The target is a head-tail connector protein from Thauera, or possibly one domain of it. The site is largely helical, bordered by loops, and mixes hydrophobic patches with charged side chains.

Target sequence: MSPSLTDLKAFLRVTHDDDDALLTRLMGSALREALAWMDDARLPAVPGPAVEVDLPEDVVQGAFLLVQADYDGDPAKREGYRKAACSLLRPYSKVL

Starting nanobody: QVQLQESGGGLVQPGGSLRLSCAASGSFRAILISGWYRQAPGKQREQVATIVLVGMASYADSVKGRFTISRDNAKNTVYLQMNSLKPEDTAVYYCNAEALISRHDSVDSWGQGTQVTVSS

Modelled complex:
Amino acid sequence: MSPSLTDLKAFLRVTHDDDDALLTRLMGSALREALAWMDDARLPAVPGPAVEVDLPEDVVQGAFLLVQADYDGDPAKREGYRKAACSLLRPYSKVL
Amino acid sequence: QVQLQESGGGLVQPGGSLRLSCAASGSFRAILISGWYRQAPGKQREQVATIVLVGMASYADSVKGRFTISRDNAKNTVYLQMNSLKPEDTAVYYCNAEALISRHDSVDSWGQGTQVTVSS
Repeated sequence: MSPSLTDLKAFLRVTHDDDDALLTRLMGSALREALAWMDDARLPAVPGPAVEVDLPEDVVQGAFLLVQADYDGDPAKREGYRKAACSLLRPYSKVL
Repeated sequence: QVQLQESGGGLVQPGGSLRLSCAASGSFRAILISGWYRQAPGKQREQVATIVLVGMASYADSVKGRFTISRDNAKNTVYLQMNSLKPEDTAVYYCNAEALISRHDSVDSWGQGTQVTVSS
């Protein structure tokens, strides 16, 4: 099952709906960054319509941490969240 | 680049339904986030619904429970199912998408808009 906005909000411990649009935009940015870590063989092929990619749970978790880094108002925690995200994403980079 | 083609707009009575479609074409690796915005005359464009690559969606408060955004990845098409339409929903509806072109490059594209008119 694909992660939902409810799943992201539970991860962030957000209990209101006021930031739904913001969180969705942050998730889009997080996915762009997470996909940049993955080698090209795991990205959808380009010459036709894009195909939905079932992302590994670690990549989804990494994206959630990237959202947390940008959403949390504490700059001191931002680097920690980003380091944790990078640790989850690094194994998906193929060494060529 | 990426081209977006909207369809499905029209005239409908209050309480009725419409389904908007937004088909993406061109050269891209993935659609990261896409959605629907609307603009009524004399008003600013507002977000209606968005959906992210993994299926995560969000909605404006004014449409929650009435509108549903969905994707058909095989067709690179995003849909907006609009139920229980109200005169306040009258606007030009625009499709928007951010498409990943390469590992580090993306493009933000807009459709031409489709008119939705809700009146008796």

Both chains are numbered sequentially, without an antibody numbering scheme. All structures and outcomes here are computed, and none has been tested experimentally. Each trial is compared with the working design, the best so far.

## Trial 1: Positions 54 and 56

What does V54N+M56L do in CDR2? Predicted affinity falls sharply, and the edits are dropped. The binder's V54 rests against target P3, L31 and L55, and its M56 against S4, L5, L8 and M27. The variant has no reliable placement. Polar asparagine may suit that greasy patch badly, though either edit could be responsible.

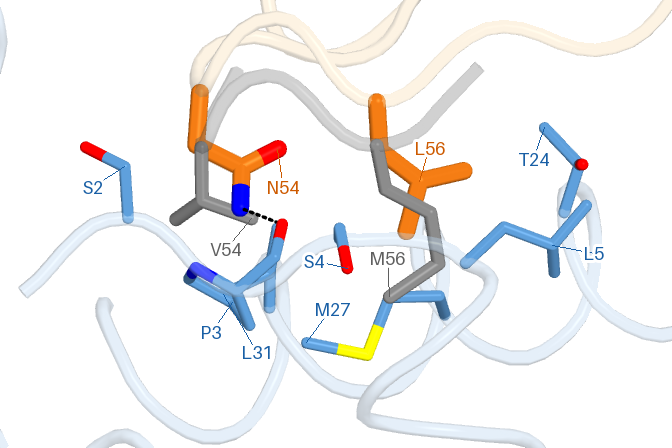
V54N+M56L near target P3, L5, M27 and L31, with old side chains gray, new ones orange and target residues blue. Throughout, dashed lines are the polar contacts of just the one model drawn; some don't hold up in repeat predictions, and the text doesn't count them.

## Trial 2: Positions 52 and 53

How does V52I+L53R fare in the same loop? It is a far poorer predicted binder. The original V52 meets target T24 and M27, while L53 grazes L31 and L35. Extra bulk or a charge beside those leucines could explain why the variant finds no convincing fit.

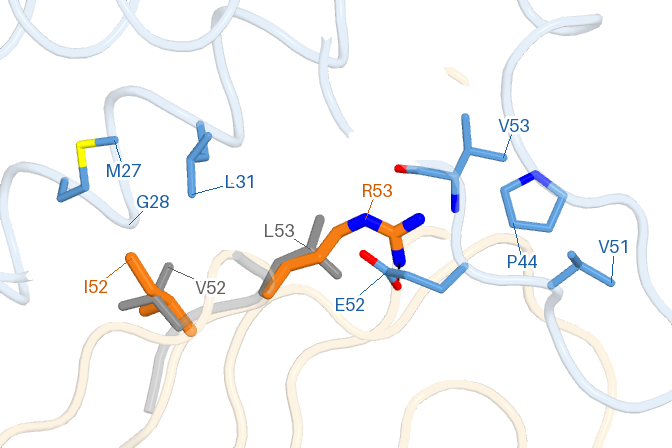
V52I+L53R beside target M27, L31 and V53.

## Trial 3: Positions 57 and 98

What about A57Y+E98L, spanning CDR2 and CDR3? The calculation strongly disfavors it. The binder's A57 hardly reaches the target, but E98 forms a salt bridge with target R32. Leucine cannot pair with that charge, a plausible reason the modelled complex becomes uncertain.

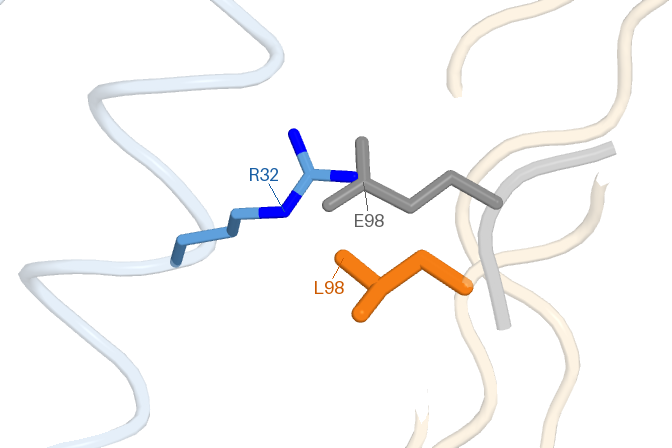
E98L with target R32.

## Trial 4: Positions 28 and 54

Does F28I+V54W help? It is expected to reduce affinity greatly, leaving the starting design in place. The binder's F28, in CDR1, only brushes a target loop, whereas V54 nestles among target P3, L31 and L55. No dependable arrangement emerges, perhaps because tryptophan needs much more room.

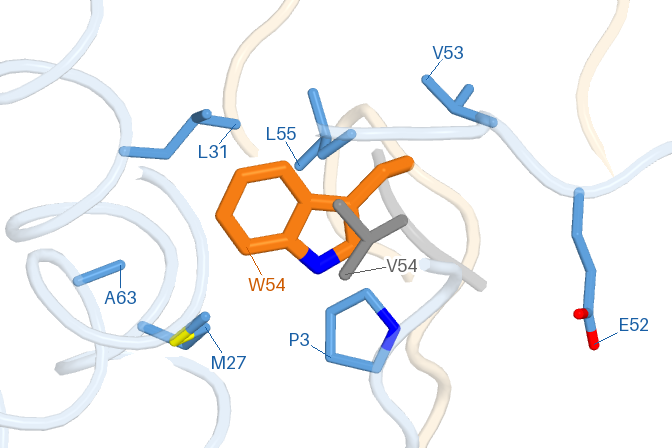
V54W among target P3, L31 and L55.

## Trial 5: Positions 52 and 100

What follows from V52T+L100M? Predicted affinity rises, and both edits enter the working design. T52 keeps valine's contact with target M27 but loses T24. In CDR3, M100 settles against target L35, which leucine only skimmed, possibly because methionine is longer and more flexible. The binder's M56 also picks up target P3.

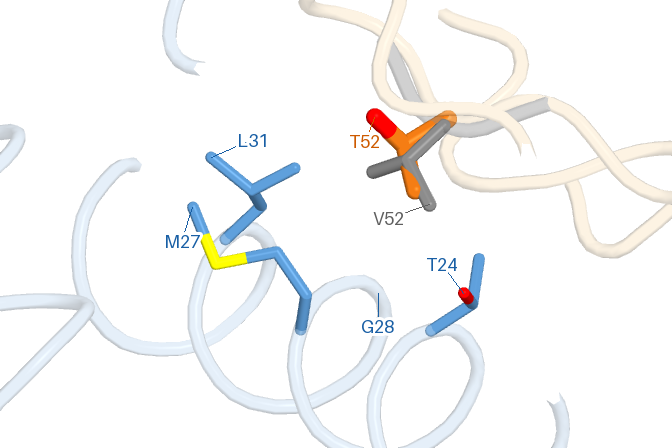
V52T near target T24, M27 and L31.

## Trial 6: Positions 28 and 56

How does F28Y+M56F compare? It is predicted to bind much worse. The binder's F28 has little contact to lose, but M56 fits among target P3, S4, L5, L8 and M27. A rigid ring may be awkward there, although without a trustworthy structure this remains an inference.

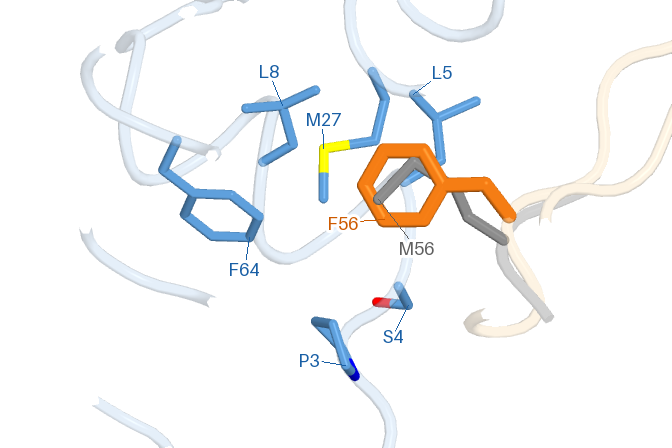
M56F among target L5, L8 and M27.

## Trial 7: Positions 30 and 50

What happens with A30L+T50Y? The pair is favored by the calculation and carried forward. In CDR1, L30 reaches target P44, where alanine had no lasting contact. In CDR2, threonine's faint touch on target T24 gives way to Y50 lying against and hydrogen bonding with R25. Both gains may outweigh a lost hydrogen bond from binder R71 to target V51.

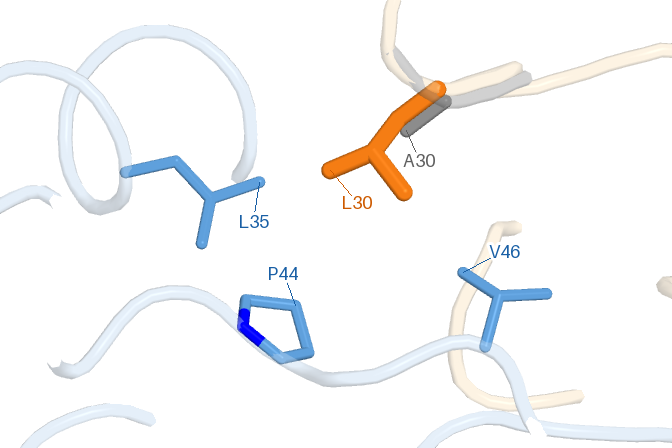
A30L near target L35, P44 and V46.

## Trial 8: Positions 50 and 58

Is Y50E+S58N an improvement? Predicted affinity falls, so the pair is set aside. E50 makes a salt bridge with target R25 but gives up tyrosine's packing. N58 retains serine's hydrogen bond to target T24 with less packing, and binder L53 loses its backbone bond to target V53. New CDR1 contacts apparently cannot compensate.

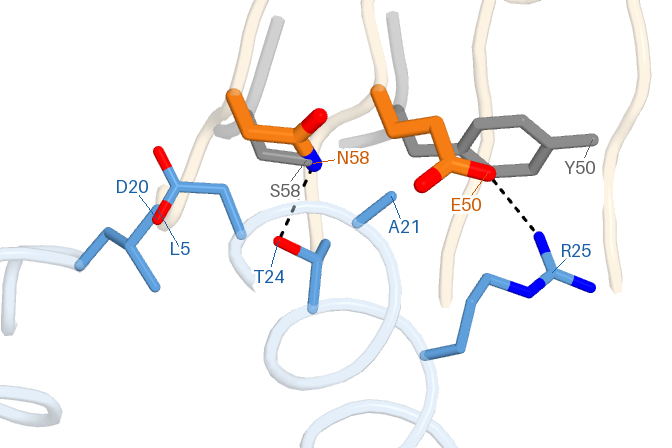
Y50E+S58N near target D20, T24 and R25.

## Trial 9: Positions 29 and 96

Where does R29V+N96D lead? It gives a poorer predicted binder. In CDR1, arginine's salt bridge to target D40 is exchanged for valine's contact with P44. In CDR3, D96 forms a salt bridge with target R25, which asparagine scarcely met. Backbone hydrogen bonds to target V51 and V53 also disappear, which may help explain the decline.

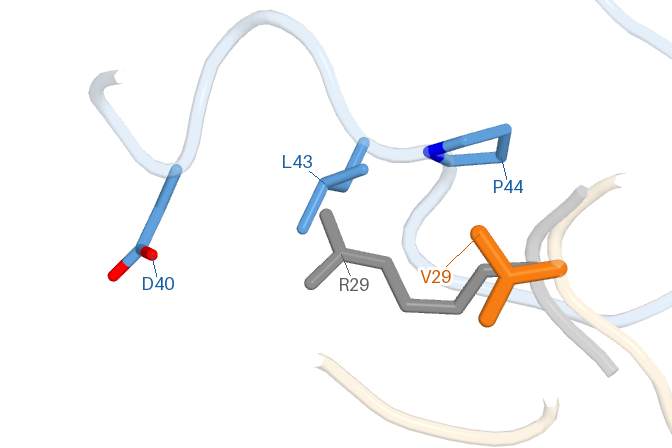
R29V beside target D40, L43 and P44.

## Trial 10: Positions 58 and 108

What is the effect of S58I+D108L? It is expected to reduce affinity severely. The binder's D108 has no stable partner on the target, but S58 sits against target D20 and hydrogen bonds to T24. Isoleucine cannot supply that side-chain bond, which may be why no clear binding mode remains.

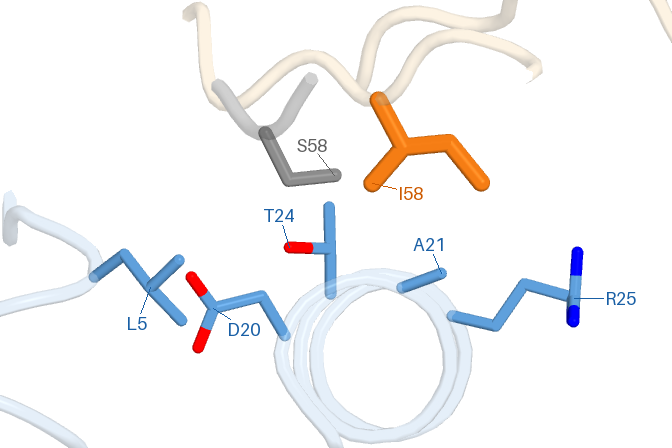
S58I near target D20 and T24.

## Trial 11: Positions 58 and 103

And S58N+R103E? Predicted affinity drops steeply, with no credible placement. In CDR3, R103 bonds to the backbone of target M38 and pairs with D40, which glutamate would probably repel. Since N58 kept serine's bond to target T24 in trial 8, the charge reversal is the likelier cause.

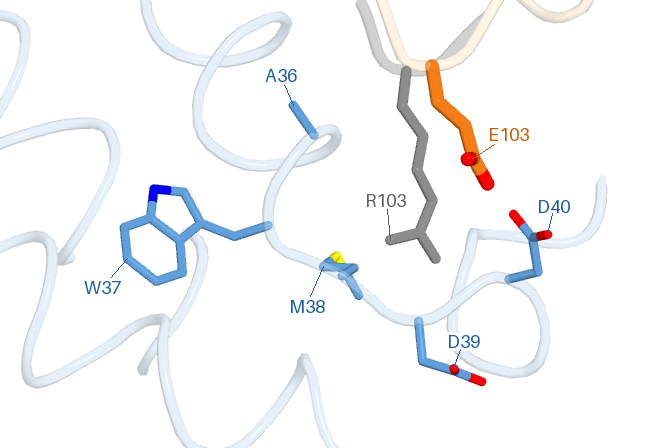
R103E, laid onto the earlier design's pose, near target M38, D39 and D40.

## Trial 12: Positions 32 and 52

How does L32Q+T52G turn out? The calculation heavily disfavors it, and the docking becomes unreliable. The binder's L32, in CDR1, leans on target R32, and its T52 on M27. Glutamine adds polarity and glycine removes a side chain, so both contacts may suffer.

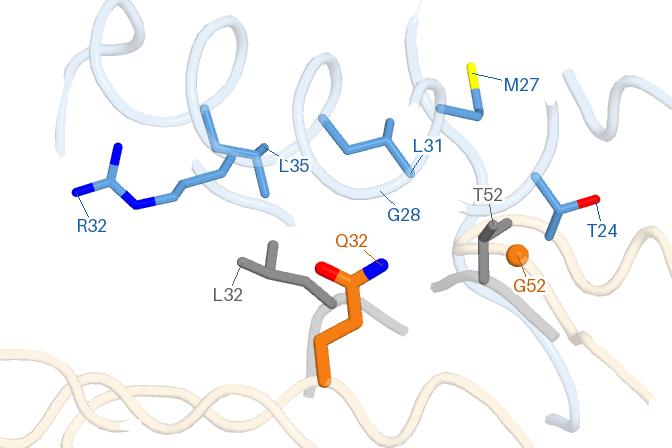
L32Q+T52G, laid onto the earlier design's pose, near target M27, L31 and R32.

## Trial 13: Positions 56 and 57

What does M56L+A57F bring? It is expected to enhance affinity, and both edits are kept. L56 holds methionine's contacts with target S4, L5, L8 and M27, losing P3 and F64 but adding T24. F57, like alanine, is marginal to the interface. Elsewhere, binder L32 gains target L31, and binder H104 gains A36. These shifts do not clearly explain the improvement, but leucine's acceptance here casts suspicion on V54N in trial 1.

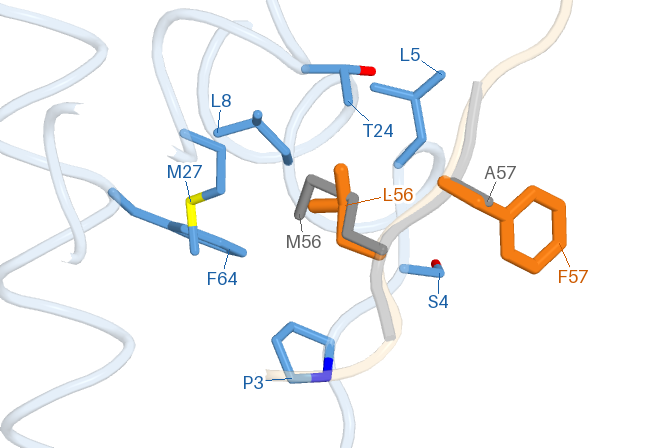
M56L+A57F near target L5, L8, T24 and M27.

## Trial 14: Positions 52 and 56

Does T52N+L56N suit this surface? It is a much poorer predicted binder, with no well-defined complex. The binder's T52 contacts target M27 and L31, and L56 covers the patch around L5 and L8. Two amides would probably be costly to bury against these hydrophobic residues.

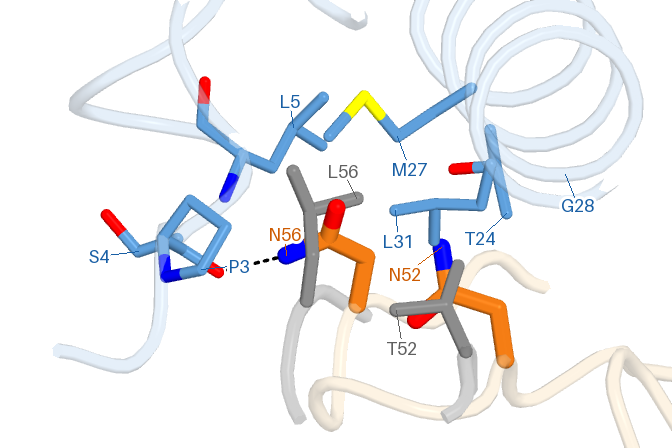
T52N+L56N near target L5, M27 and L31.

## Trial 15: Positions 55 and 58

What comes of G55N+S58W in CDR2? The variant is predicted to bind far worse and cannot be placed with confidence. The binder's G55 only skirts target P3 and E52, but may give the loop needed flexibility. Tryptophan could also crowd the spot where S58 meets target D20 and T24.

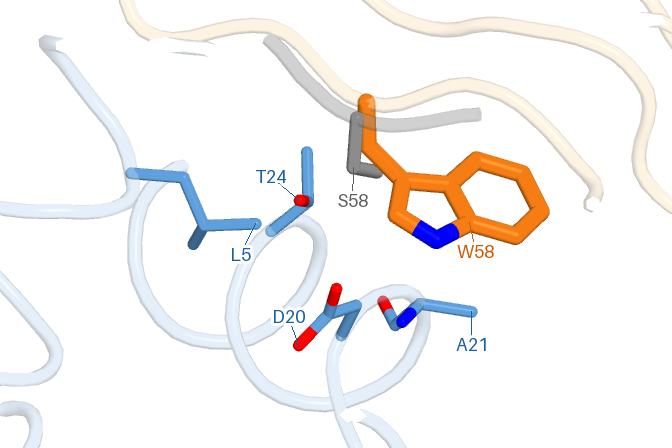
S58W beside target D20, A21 and T24.

## Trial 16: Positions 29 and 30

What does R29Y+L30Y change? Predicted affinity stays about level, and the working design stands. Y29 swaps the salt bridge with target D40 for a backbone hydrogen bond to A50. Y30 meets target L35 and V53 instead of P44. Binder R103 now pairs with D40, perhaps offsetting the loss.

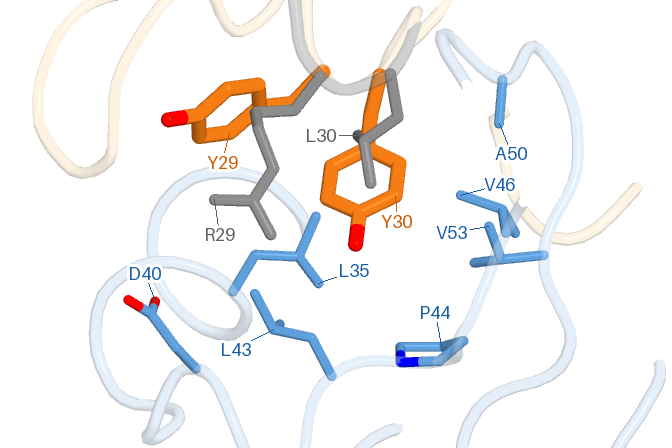
R29Y+L30Y near target L35, D40, A50 and V53.

## What this target wants

The best design comes from trial 13 and carries A30L+T50Y+V52T+M56L+A57F+L100M. It is a far better predicted binder than the start, with a confidently modelled interface.

Final nanobody: QVQLQESGGGLVQPGGSLRLSCAASGSFRLILISGWYRQAPGKQREQVAYITLVGLFSYADSVKGRFTISRDNAKNTVYLQMNSLKPEDTAVYYCNAEAMISRHDSVDSWGQGTQVTVSS

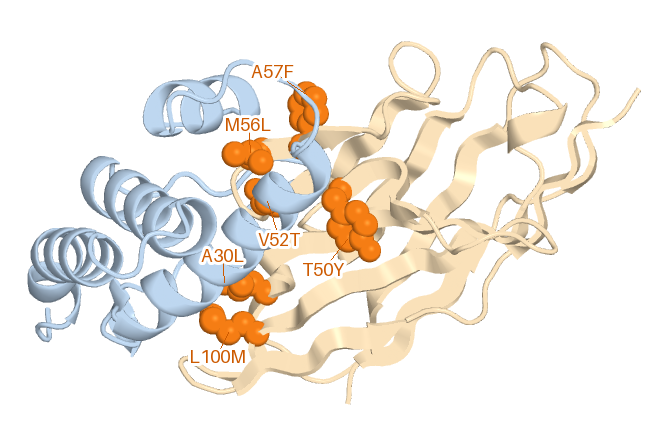
The final complex, with the target pale blue, the binder pale orange and changed side chains as orange spheres.

Because edits came in pairs, preferences at single positions are inferences. The predictions favor a compact, mostly hydrophobic CDR2, with binder T52, V54 and L56 covering target L5, L8, M27 and L31. Binder L30 and M100 extend the nonpolar contact to target P44 and L35.

Around that core, they favor Y50 for both packing and hydrogen bonding with target R25, a small polar S58 for target T24, an acidic E98 for target R32, and arginine at 29 or 103 near target D40.

The calculations disfavor variants with large rings at binder 54, 56 or 58, asparagine at 52, 54 or 56, or glutamate at 103. A new salt bridge is not enough either: both variants that add one to target R25 lose other contacts and are predicted to bind worse.